# Tuning a nanobody against a RelE/ParE family toxin

The target is a bacterial RelE/ParE family toxin, the toxic partner in a type II toxin-antitoxin system. The site combines an N-terminal strand, two helices and adjoining loop residues, so it offers hydrophobic side chains, charged groups and backbone to pair with.

Target sequence: MSYSLRIKGSAVKALRRIPKTDRVRLIEAIDRLAAEPAAGGVLKGEFQGLRRLRVGSYRIIYEVDQGELTILVVRIGHRKDVYR

Starting nanobody sequence: QVQLVESGGGLVQAGGSLRLSCAASGYTSDILAMGWFRQAPGKEREGVAAMGAFGVAKLYADSVKGRFTISRDKGKNTVYLQMDSLKPEDTATYYCAAWTLSGDYSGYNQWGQGTQVTVSS

Predicted structure:
């Protein structure tokens, strides 16, 4: 069973500005979430309800909707910046 | 930029099969997803099948599930649509499309010229 993928425009914009080698790894990681939606750890506090996947120095912040079988990528960024 | 070239369309009898191919070139590392869309005369363009850049995520329209299969070549930027058990209502121009990081990146923003599929009764 494969989840459908959605990516917020702001996350696509962030991905566009990431260096090519890291960008390719991030795109692959996003695609793989369709098969493993729980790969990222659960977040708390102001990001409660979201998950975080680590890809090198970058983080993918995403939400899993089991009812709609949908993964929504909410943010992508360097670990230093993504939580701001 | 990504350039997309479709092939494999044609005329086939109902119950038959066709395989469409879409070769992508250019900045293919910027592709998030590739897919197939179709449009019959007088109808709106509709999504048929889509696949994530690395072939993991796959999505099919309900009308083609179990009959159509999207796939890709490992190591090449070619996506295929295997169409089995074809019906006259599958008759349409089929377009390959890519969702890329270039230009307007809010959705599928690169399109092929289309290939005609005609299914006779």
């Amino acid at each position: 069973m494969s989840y459908s993928l959605r990516i917020k425009g702001s996350a696509v914009k962030a991905l566009r500005r990431i260096p090519k080698t890291d960008r390719v790894r991030l795109i692959e990681a996003i695609d793989r979430l369709a098969a493993e939606p729980a790969a990222g750890g659960v977040l708390k506090g102001e990001f409660q309800g979201l998950r975080r996947l680590r890809v090198g120095s970058y983080r993918i912040i995403y939400e899993v909707d089991q009812g709609e079988l949908t993964i929504l990528v909410v943010r992508i960024g360097h670990r230093k910046d993504v939580y701001r | 930029q990504v350039q997309l070239v479709e092939s494999g369309g044609g005329l086939v009898q109902a119950g038959g099969s066709l395989r469409l191919s879409c070769a992508a070139s250019g900045y293919t590392s910027d592709i998030l997803a590739m897919g197939w869309f179709r449009q019959a005369p007088g109808k709106e363009r509709e999504g048929v099948a889509a696949m994530g850049a690395f072939g993991v995520a796959k999505l099919y329209a309900d009308s083609v599930k179990g009959r159509f299969t999207i796939s890709r070549d490992k190591g090449k930027n070619t996506v295929y649509l295997q169409m089995d058990s074809l019906k006259p209502e599958d008759t349409a121009t089929y377009y390959c499309a890519a969702w890329t990081l270039s230009g307007d990146y809010s959705g599928y923003n690169q399109w092929g010229q289309g290939t005609q599929v005609t299914v006779s009764s």

Numbering is sequential along each chain and follows no antibody scheme. All structures and binding effects here come from computation, not measurement.

At the start, the binder's CDR1 sets D30 against target R23, and L32 against target I7, V12 and I27. CDR2 lies along the helix carrying target D31, while CDR3 reaches the strand and the helix carrying R16.

## Step 1: W99K

Binder W99, in CDR3, rests against I7 on the target's strand. Computed for W99K, binding is weaker. The lysine makes no lasting contact, probably because a flexible, charged chain is a poor substitute for a broad ring against isoleucine. W99 stays.

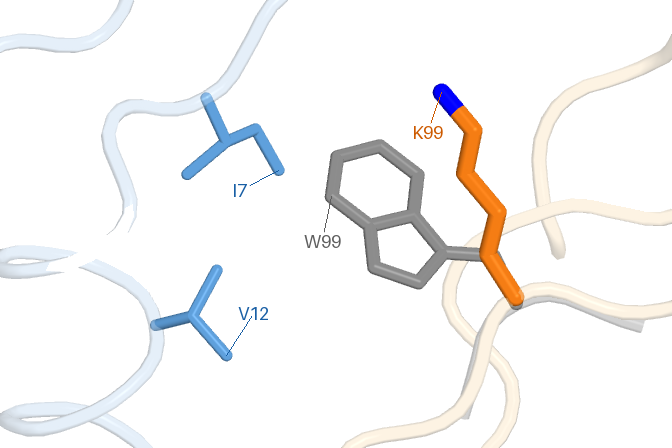
W99K near target I7 and V12, with the old side chain in gray, the new one in orange and target residues in blue. Each close-up shows one of several predicted models, with close polar atoms joined by dashes; the discussion ignores those that don't recur across predictions.

## Step 2: L101T

In CDR3, L101 touches target L15, R16 and R23, and has a backbone hydrogen bond to R16. What L101T produces is essentially unaltered predicted binding. Threonine keeps that bond and the L15 contact, and trades the arginine packing for target V12. A compact side chain seems adequate, but with no gain, leucine stays.

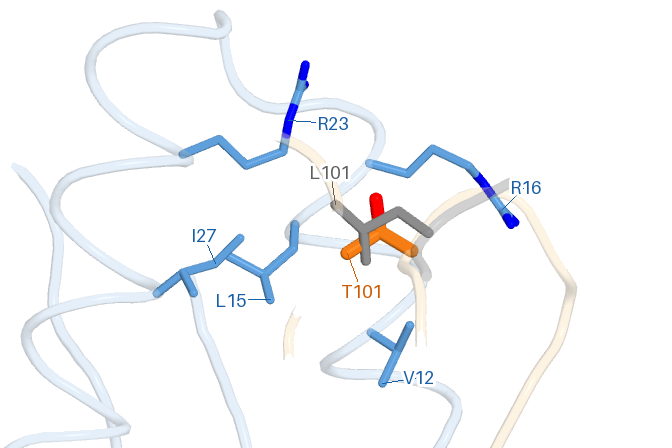
L101T among target V12, L15, R16, R23 and I27.

## Step 3: F54L

F54, in CDR2, lies across target I27, E28 and D31, with a backbone hydrogen bond to D31. In silico, F54L should lower affinity sharply. No reliable complex emerges, so there are no new contacts to read. My inference is that this patch of helix needs the particular shape of a phenyl ring, and F54 is kept.

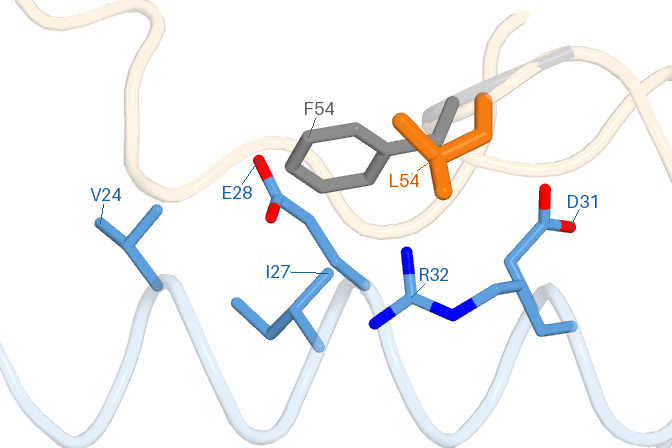
F54L beside target V24, I27, E28, D31 and R32.

## Step 4: G55N

Binder G55 also hydrogen-bonds to target D31 through its backbone. The G55N variant's predicted affinity drops steeply, and its position on the target becomes uncertain. Glycine may allow a backbone turn, or a close approach to D31, that asparagine does not. Glycine remains.

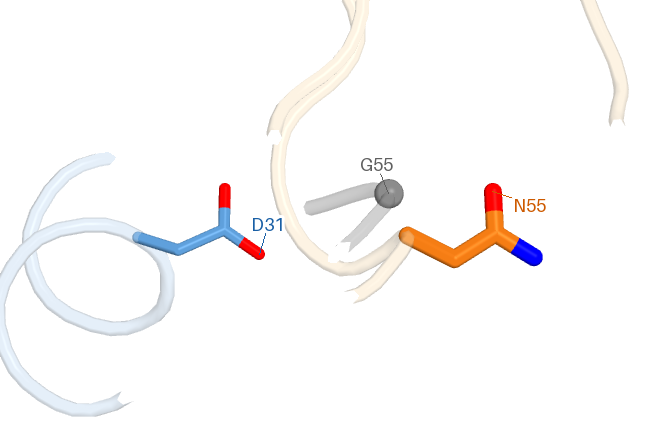
G55N next to target D31.

## Step 5: V56G

V56 adds another CDR2 backbone bond to target D31, and its side chain meets D31, R32 and A35. We make the mutation V56G, and the modelled outcome is a large decline.

The backbone bond survives, but the packing goes, as do the contacts of binder A57 with target L5 and binder Y105 with target V12. A new hydrogen bond from binder S106 to the target's I7 backbone does not compensate. Valine probably both covers the helix and steadies the loop, and it stays.

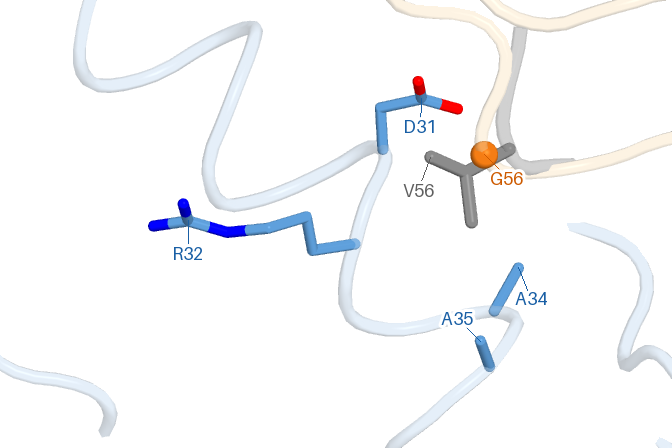
V56G with target D31, R32, A34 and A35.

## Step 6: D104V

D104, in CDR3, has no persistent contact with the target. For D104V, the computation gives tighter binding, and this becomes the best design so far.

Valine makes no persistent contact either, but the interface shifts. Binder A57 moves from target L5 to A34, and binder L59 gains target S2 and Y3. Binder F54 stops packing against D31, and Y105 leaves V12. The effect looks indirect: replacing the charge with a branched hydrophobic group may change how CDR3 sits, and so how the whole nanobody docks.

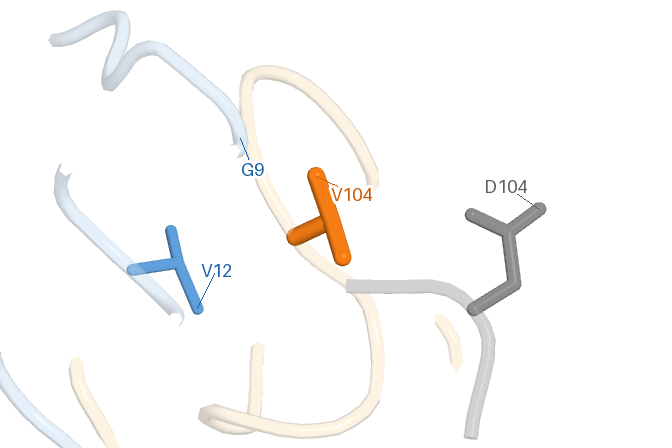
D104V near target G9 and V12, with the old binder laid onto the new pose.

## Step 7: A53E

On the design now carrying V104, CDR2 residue A53 only grazes target I27 and D31. A53E produces far weaker predicted binding, with no dependable docking. There is probably little room here, and glutamate would also bring a negative charge close to D31. Alanine is retained.

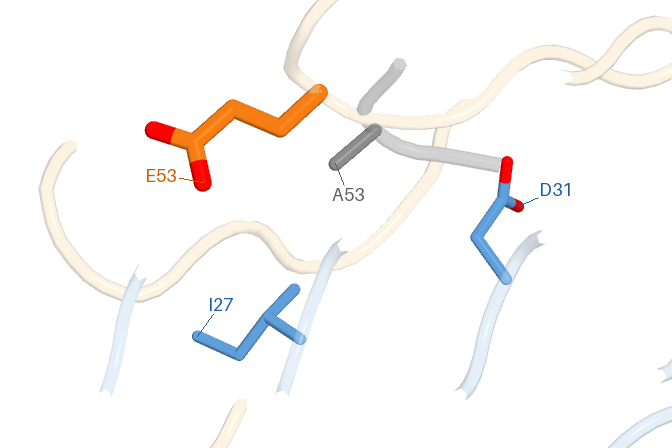
A53E beside target I27 and D31.

## Step 8: L59F

L59, in CDR2, lies against the target's N-terminal S2, Y3 and S4. In silico, L59F should reduce affinity greatly. Phenylalanine holds none of these contacts, and binder W99 loses target L5 and R6. CDR2 slips back toward its starting contacts, with A57 on L5 instead of A34, F54 against D31 and V56 on A35. A rigid ring seems unable to fit where leucine does, so L59 stays.

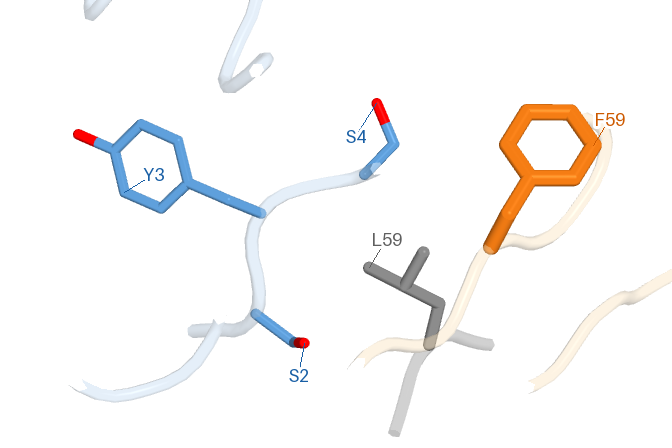
L59F alongside target S2, Y3 and S4.

## Step 9: L101F

Binder L101 still sits against target L15, R16 and R23. The modelled affinity of the L101F variant falls a long way, and no convincing complex forms. Since threonine was tolerated in the starting design, the likely trouble is too much bulk between the two target helices. Leucine is kept.

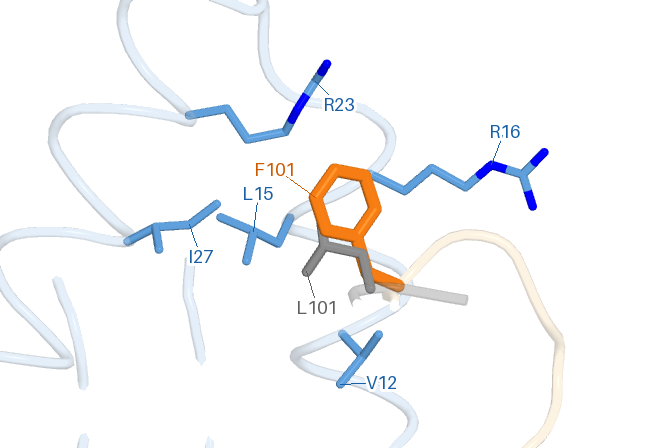
L101F with target V12, L15, R16, R23 and I27.

## Step 10: Y105K

In the best design so far, CDR3 residue Y105 no longer touches the target consistently. We introduce Y105K, and the computed result is a severe decline.

Lysine finds no partner either. Binder L32 loses target I7, binder K58 loses its backbone bond to S2, and A57 and F54 revert to their starting contacts. Tyrosine may support the shape of CDR3, though the target contacts cannot establish that. It stays.

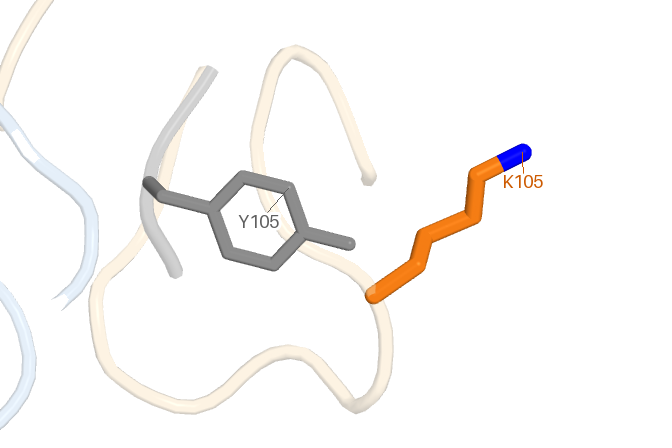
Y105K, with the old binder laid onto the new pose and no target residue close enough to draw.

## Step 11: L59Y

Binder L59 covers target S2, Y3 and S4. Computed for L59Y, binding is much weaker. Like phenylalanine, tyrosine fails to hold that segment. Binder W99 loses target L5, A57 swaps A34 for L5, and F54 again leans on D31. Two aromatics behaving alike suggest that the ring itself is the problem, and L59 remains.

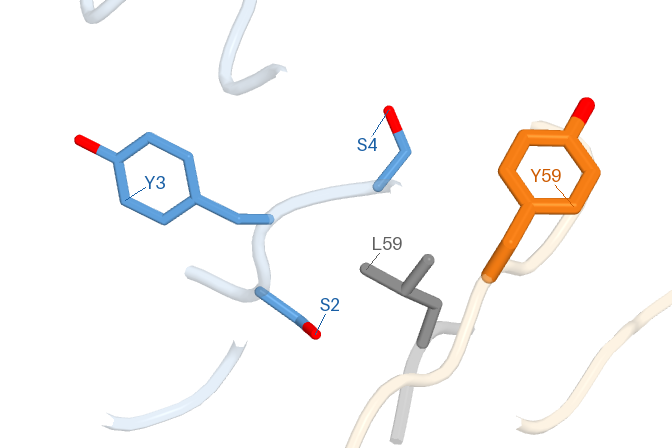
L59Y near target S2, Y3 and S4.

## Step 12: D30L

D30, in CDR1, forms a salt bridge with target R23. D30L leaves predicted binding about where it was. Leucine now lies against R23, presumably along the hydrocarbon part of the arginine. Either that packing replaces the salt bridge or neither contributes much. Aspartate is kept.

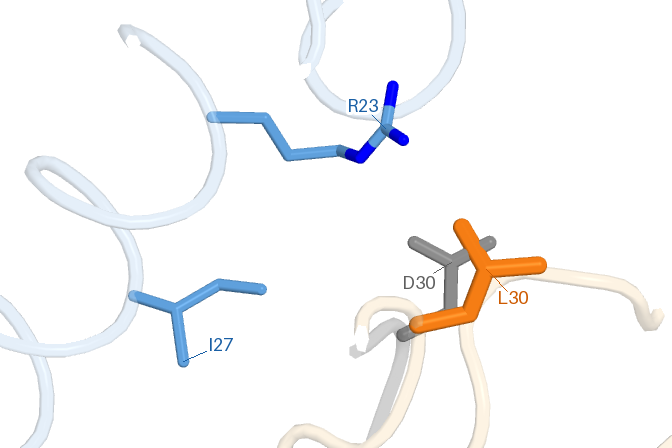
D30L with target R23 and I27.

## Step 13: S102N

S102, in CDR3, just brushes target R16. In silico, S102N should not appreciably alter affinity. Asparagine makes no sustained contact, which suggests an edge position where either small polar residue will do. Serine stays.

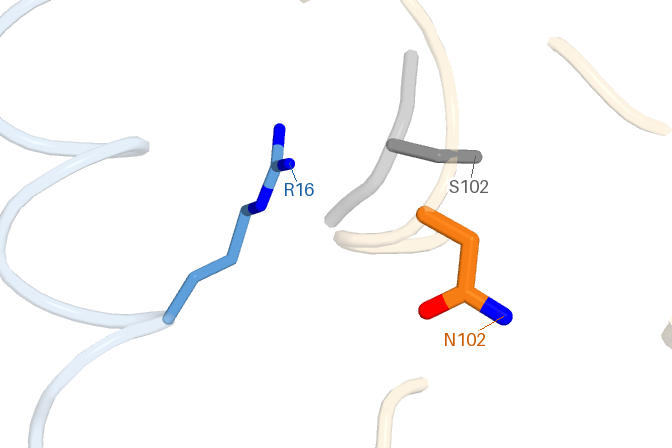
S102N near target R16.

## Step 14: Y105L

Binder Y105, again, has no regular partner on the target. The Y105L variant's predicted affinity decreases markedly. Leucine gains no contact, binder L59 lets go of target S2 and Y3, and A57 and F54 return to their starting contacts. Neither a charged nor an aliphatic replacement serves, so I suspect a structural role for the tyrosine within the binder. Y105 is retained.

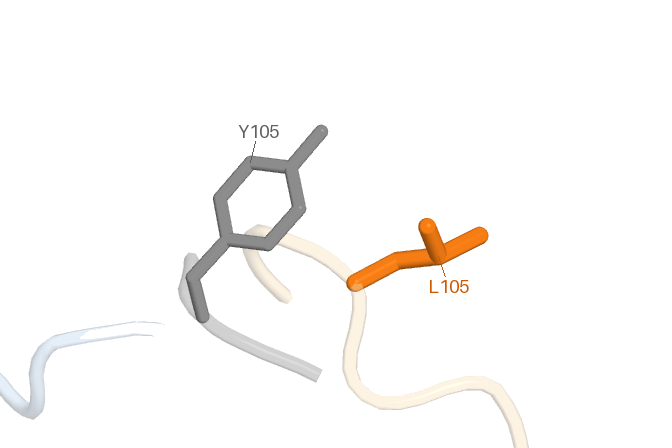
Y105L, with the old binder laid onto the new pose and no target residue within drawing range.

## Step 15: F54W

Binder F54 now rests on target I27 and E28 and keeps its backbone bond to D31. The mutation is F54W, and the modelled outcome is a steep decline, with no trustworthy placement on the target. With both smaller leucine and larger tryptophan disfavored, a close shape match seems to matter more than hydrophobicity alone. F54 stays.

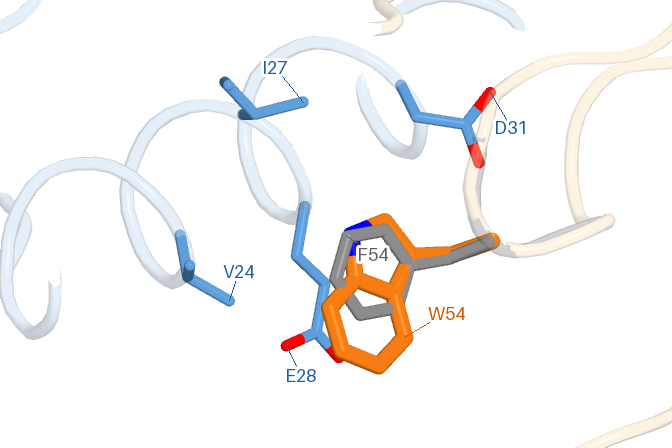
F54W against target V24, I27, E28 and D31.

## Step 16: S29T

S29, in CDR1, makes only glancing contact with target K20, V24 and I27. Computed for S29T, binding is much the same. Threonine does settle against K20, but a small contact with a flexible lysine probably adds little. Serine remains.

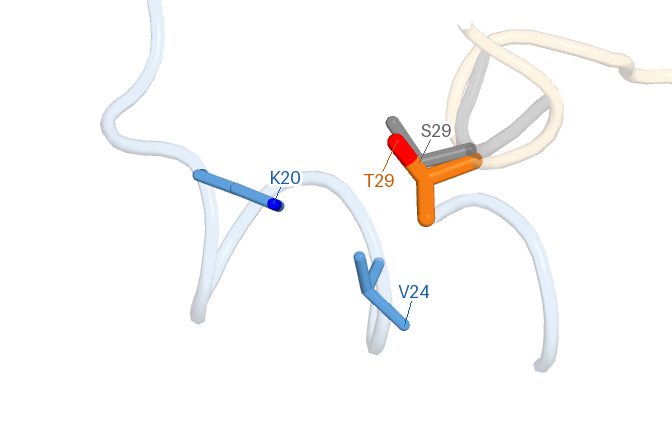
S29T beside target K20 and V24.

## Step 17: L101D

Binder L101 nestles among target L15, R16 and R23. What L101D produces is far weaker predicted binding, and the complex cannot be modelled with confidence. The two arginines might seem to invite an acid, but a carboxylate would probably be partly buried beside L15. Together with threonine and phenylalanine, this points to an uncharged residue of modest size. Leucine stays.

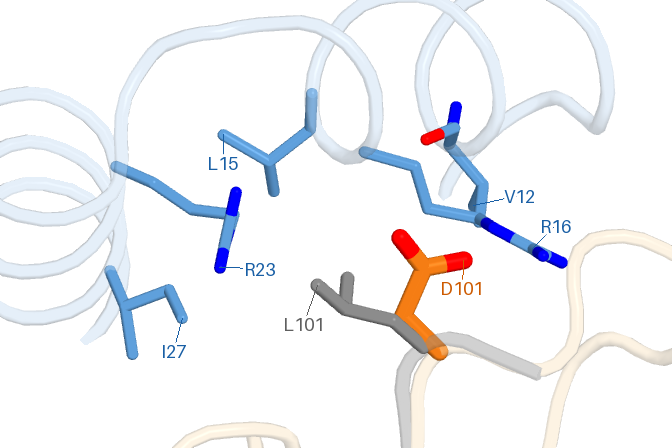
L101D near target V12, L15, R16, R23 and I27, with the variant laid onto the earlier design's pose.

## Step 18: S106N

S106, in CDR3, has no stable contact in the best design so far. In silico, S106N should raise affinity, and it is carried forward along with V104.

Asparagine hydrogen-bonds to the backbone of target I7, and in CDR1 binder Y27 gains a hydrogen bond to target R23. The longer amide side chain plausibly reaches the strand more easily than serine does. Serine made a bond to the same backbone in V56G, however, so such a bond cannot be sufficient by itself.

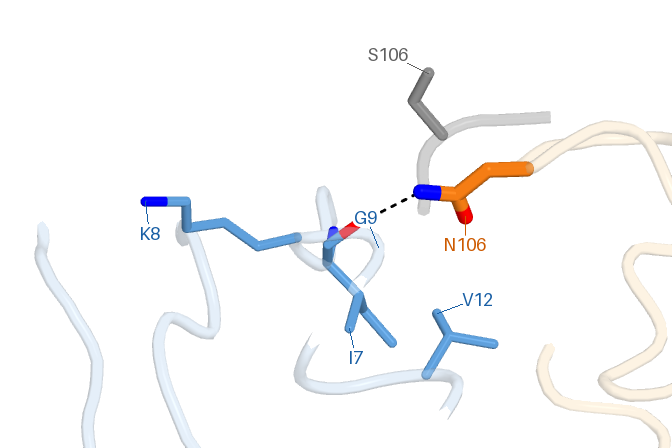
S106N with target I7, K8, G9 and V12, the old binder laid onto the new pose.

## Step 19: A53M

In the design carrying D104V+S106N, binder A53 lightly touches target I27 and D31. The A53M variant's computed affinity is greatly reduced. Methionine only skims D31, while binder A57 loses target A34 and F54 leans on D31 again. Neutral methionine and acidic glutamate are both disfavored, so size is the likely common cause. Alanine stays.

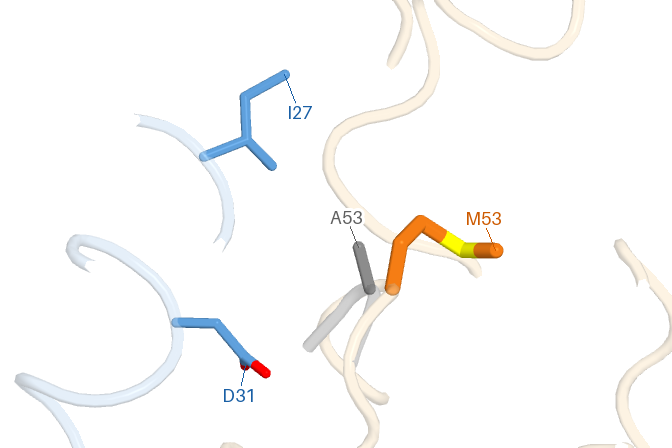
A53M next to target I27 and D31.

## The final design: D104V+S106N

The best design overall is D104V+S106N. It is predicted to bind far better than the starting nanobody, and its interface is modelled with confidence.

Final sequence: QVQLVESGGGLVQAGGSLRLSCAASGYTSDILAMGWFRQAPGKEREGVAAMGAFGVAKLYADSVKGRFTISRDKGKNTVYLQMDSLKPEDTATYYCAAWTLSGVYNGYNQWGQGTQVTVSS

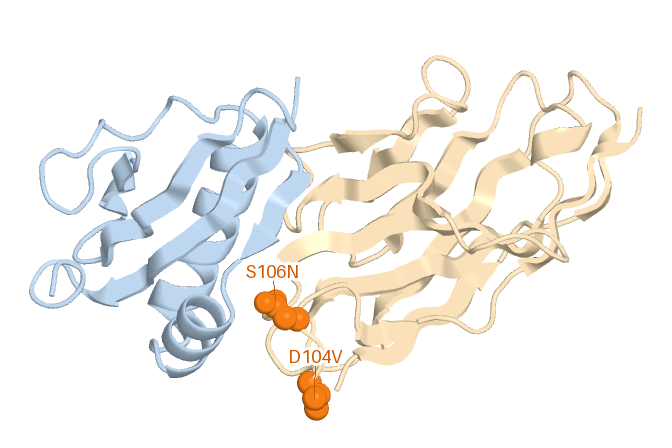
The whole final complex, with the target in pale blue, the binder in pale orange and the side chains of D104V+S106N as orange spheres.

## What this target wants from a binder

The predictions favor a closely fitted CDR2 on the target's I27–A34 stretch, with the backbone of binder residues 54 to 57 hydrogen-bonding to D31. That means a small alanine at 53, phenylalanine at 54, glycine at 55 and valine's packing at 56. At the target's N-terminus, they favor leucine over an aromatic at binder position 59, beside the backbone bond from K58 to S2.

In CDR3, they favor W99 over target L5, R6 and I7, a modest uncharged side chain at 101 against L15, and asparagine at 106 to reach the I7 backbone. Valine at 104 and tyrosine at 105 are preferred although neither holds a lasting target contact in the final design. In CDR1, L32 covers target I7 and I27 but was never varied. Binder positions 29, 30 and 102 each tolerate the one substitution tried.

The changes to avoid, by these predictions, are extra bulk at 53, 55, 59 or 101, resizing F54, stripping V56, putting lysine at 99 or aspartate at 101, and replacing Y105 simply because it appears idle.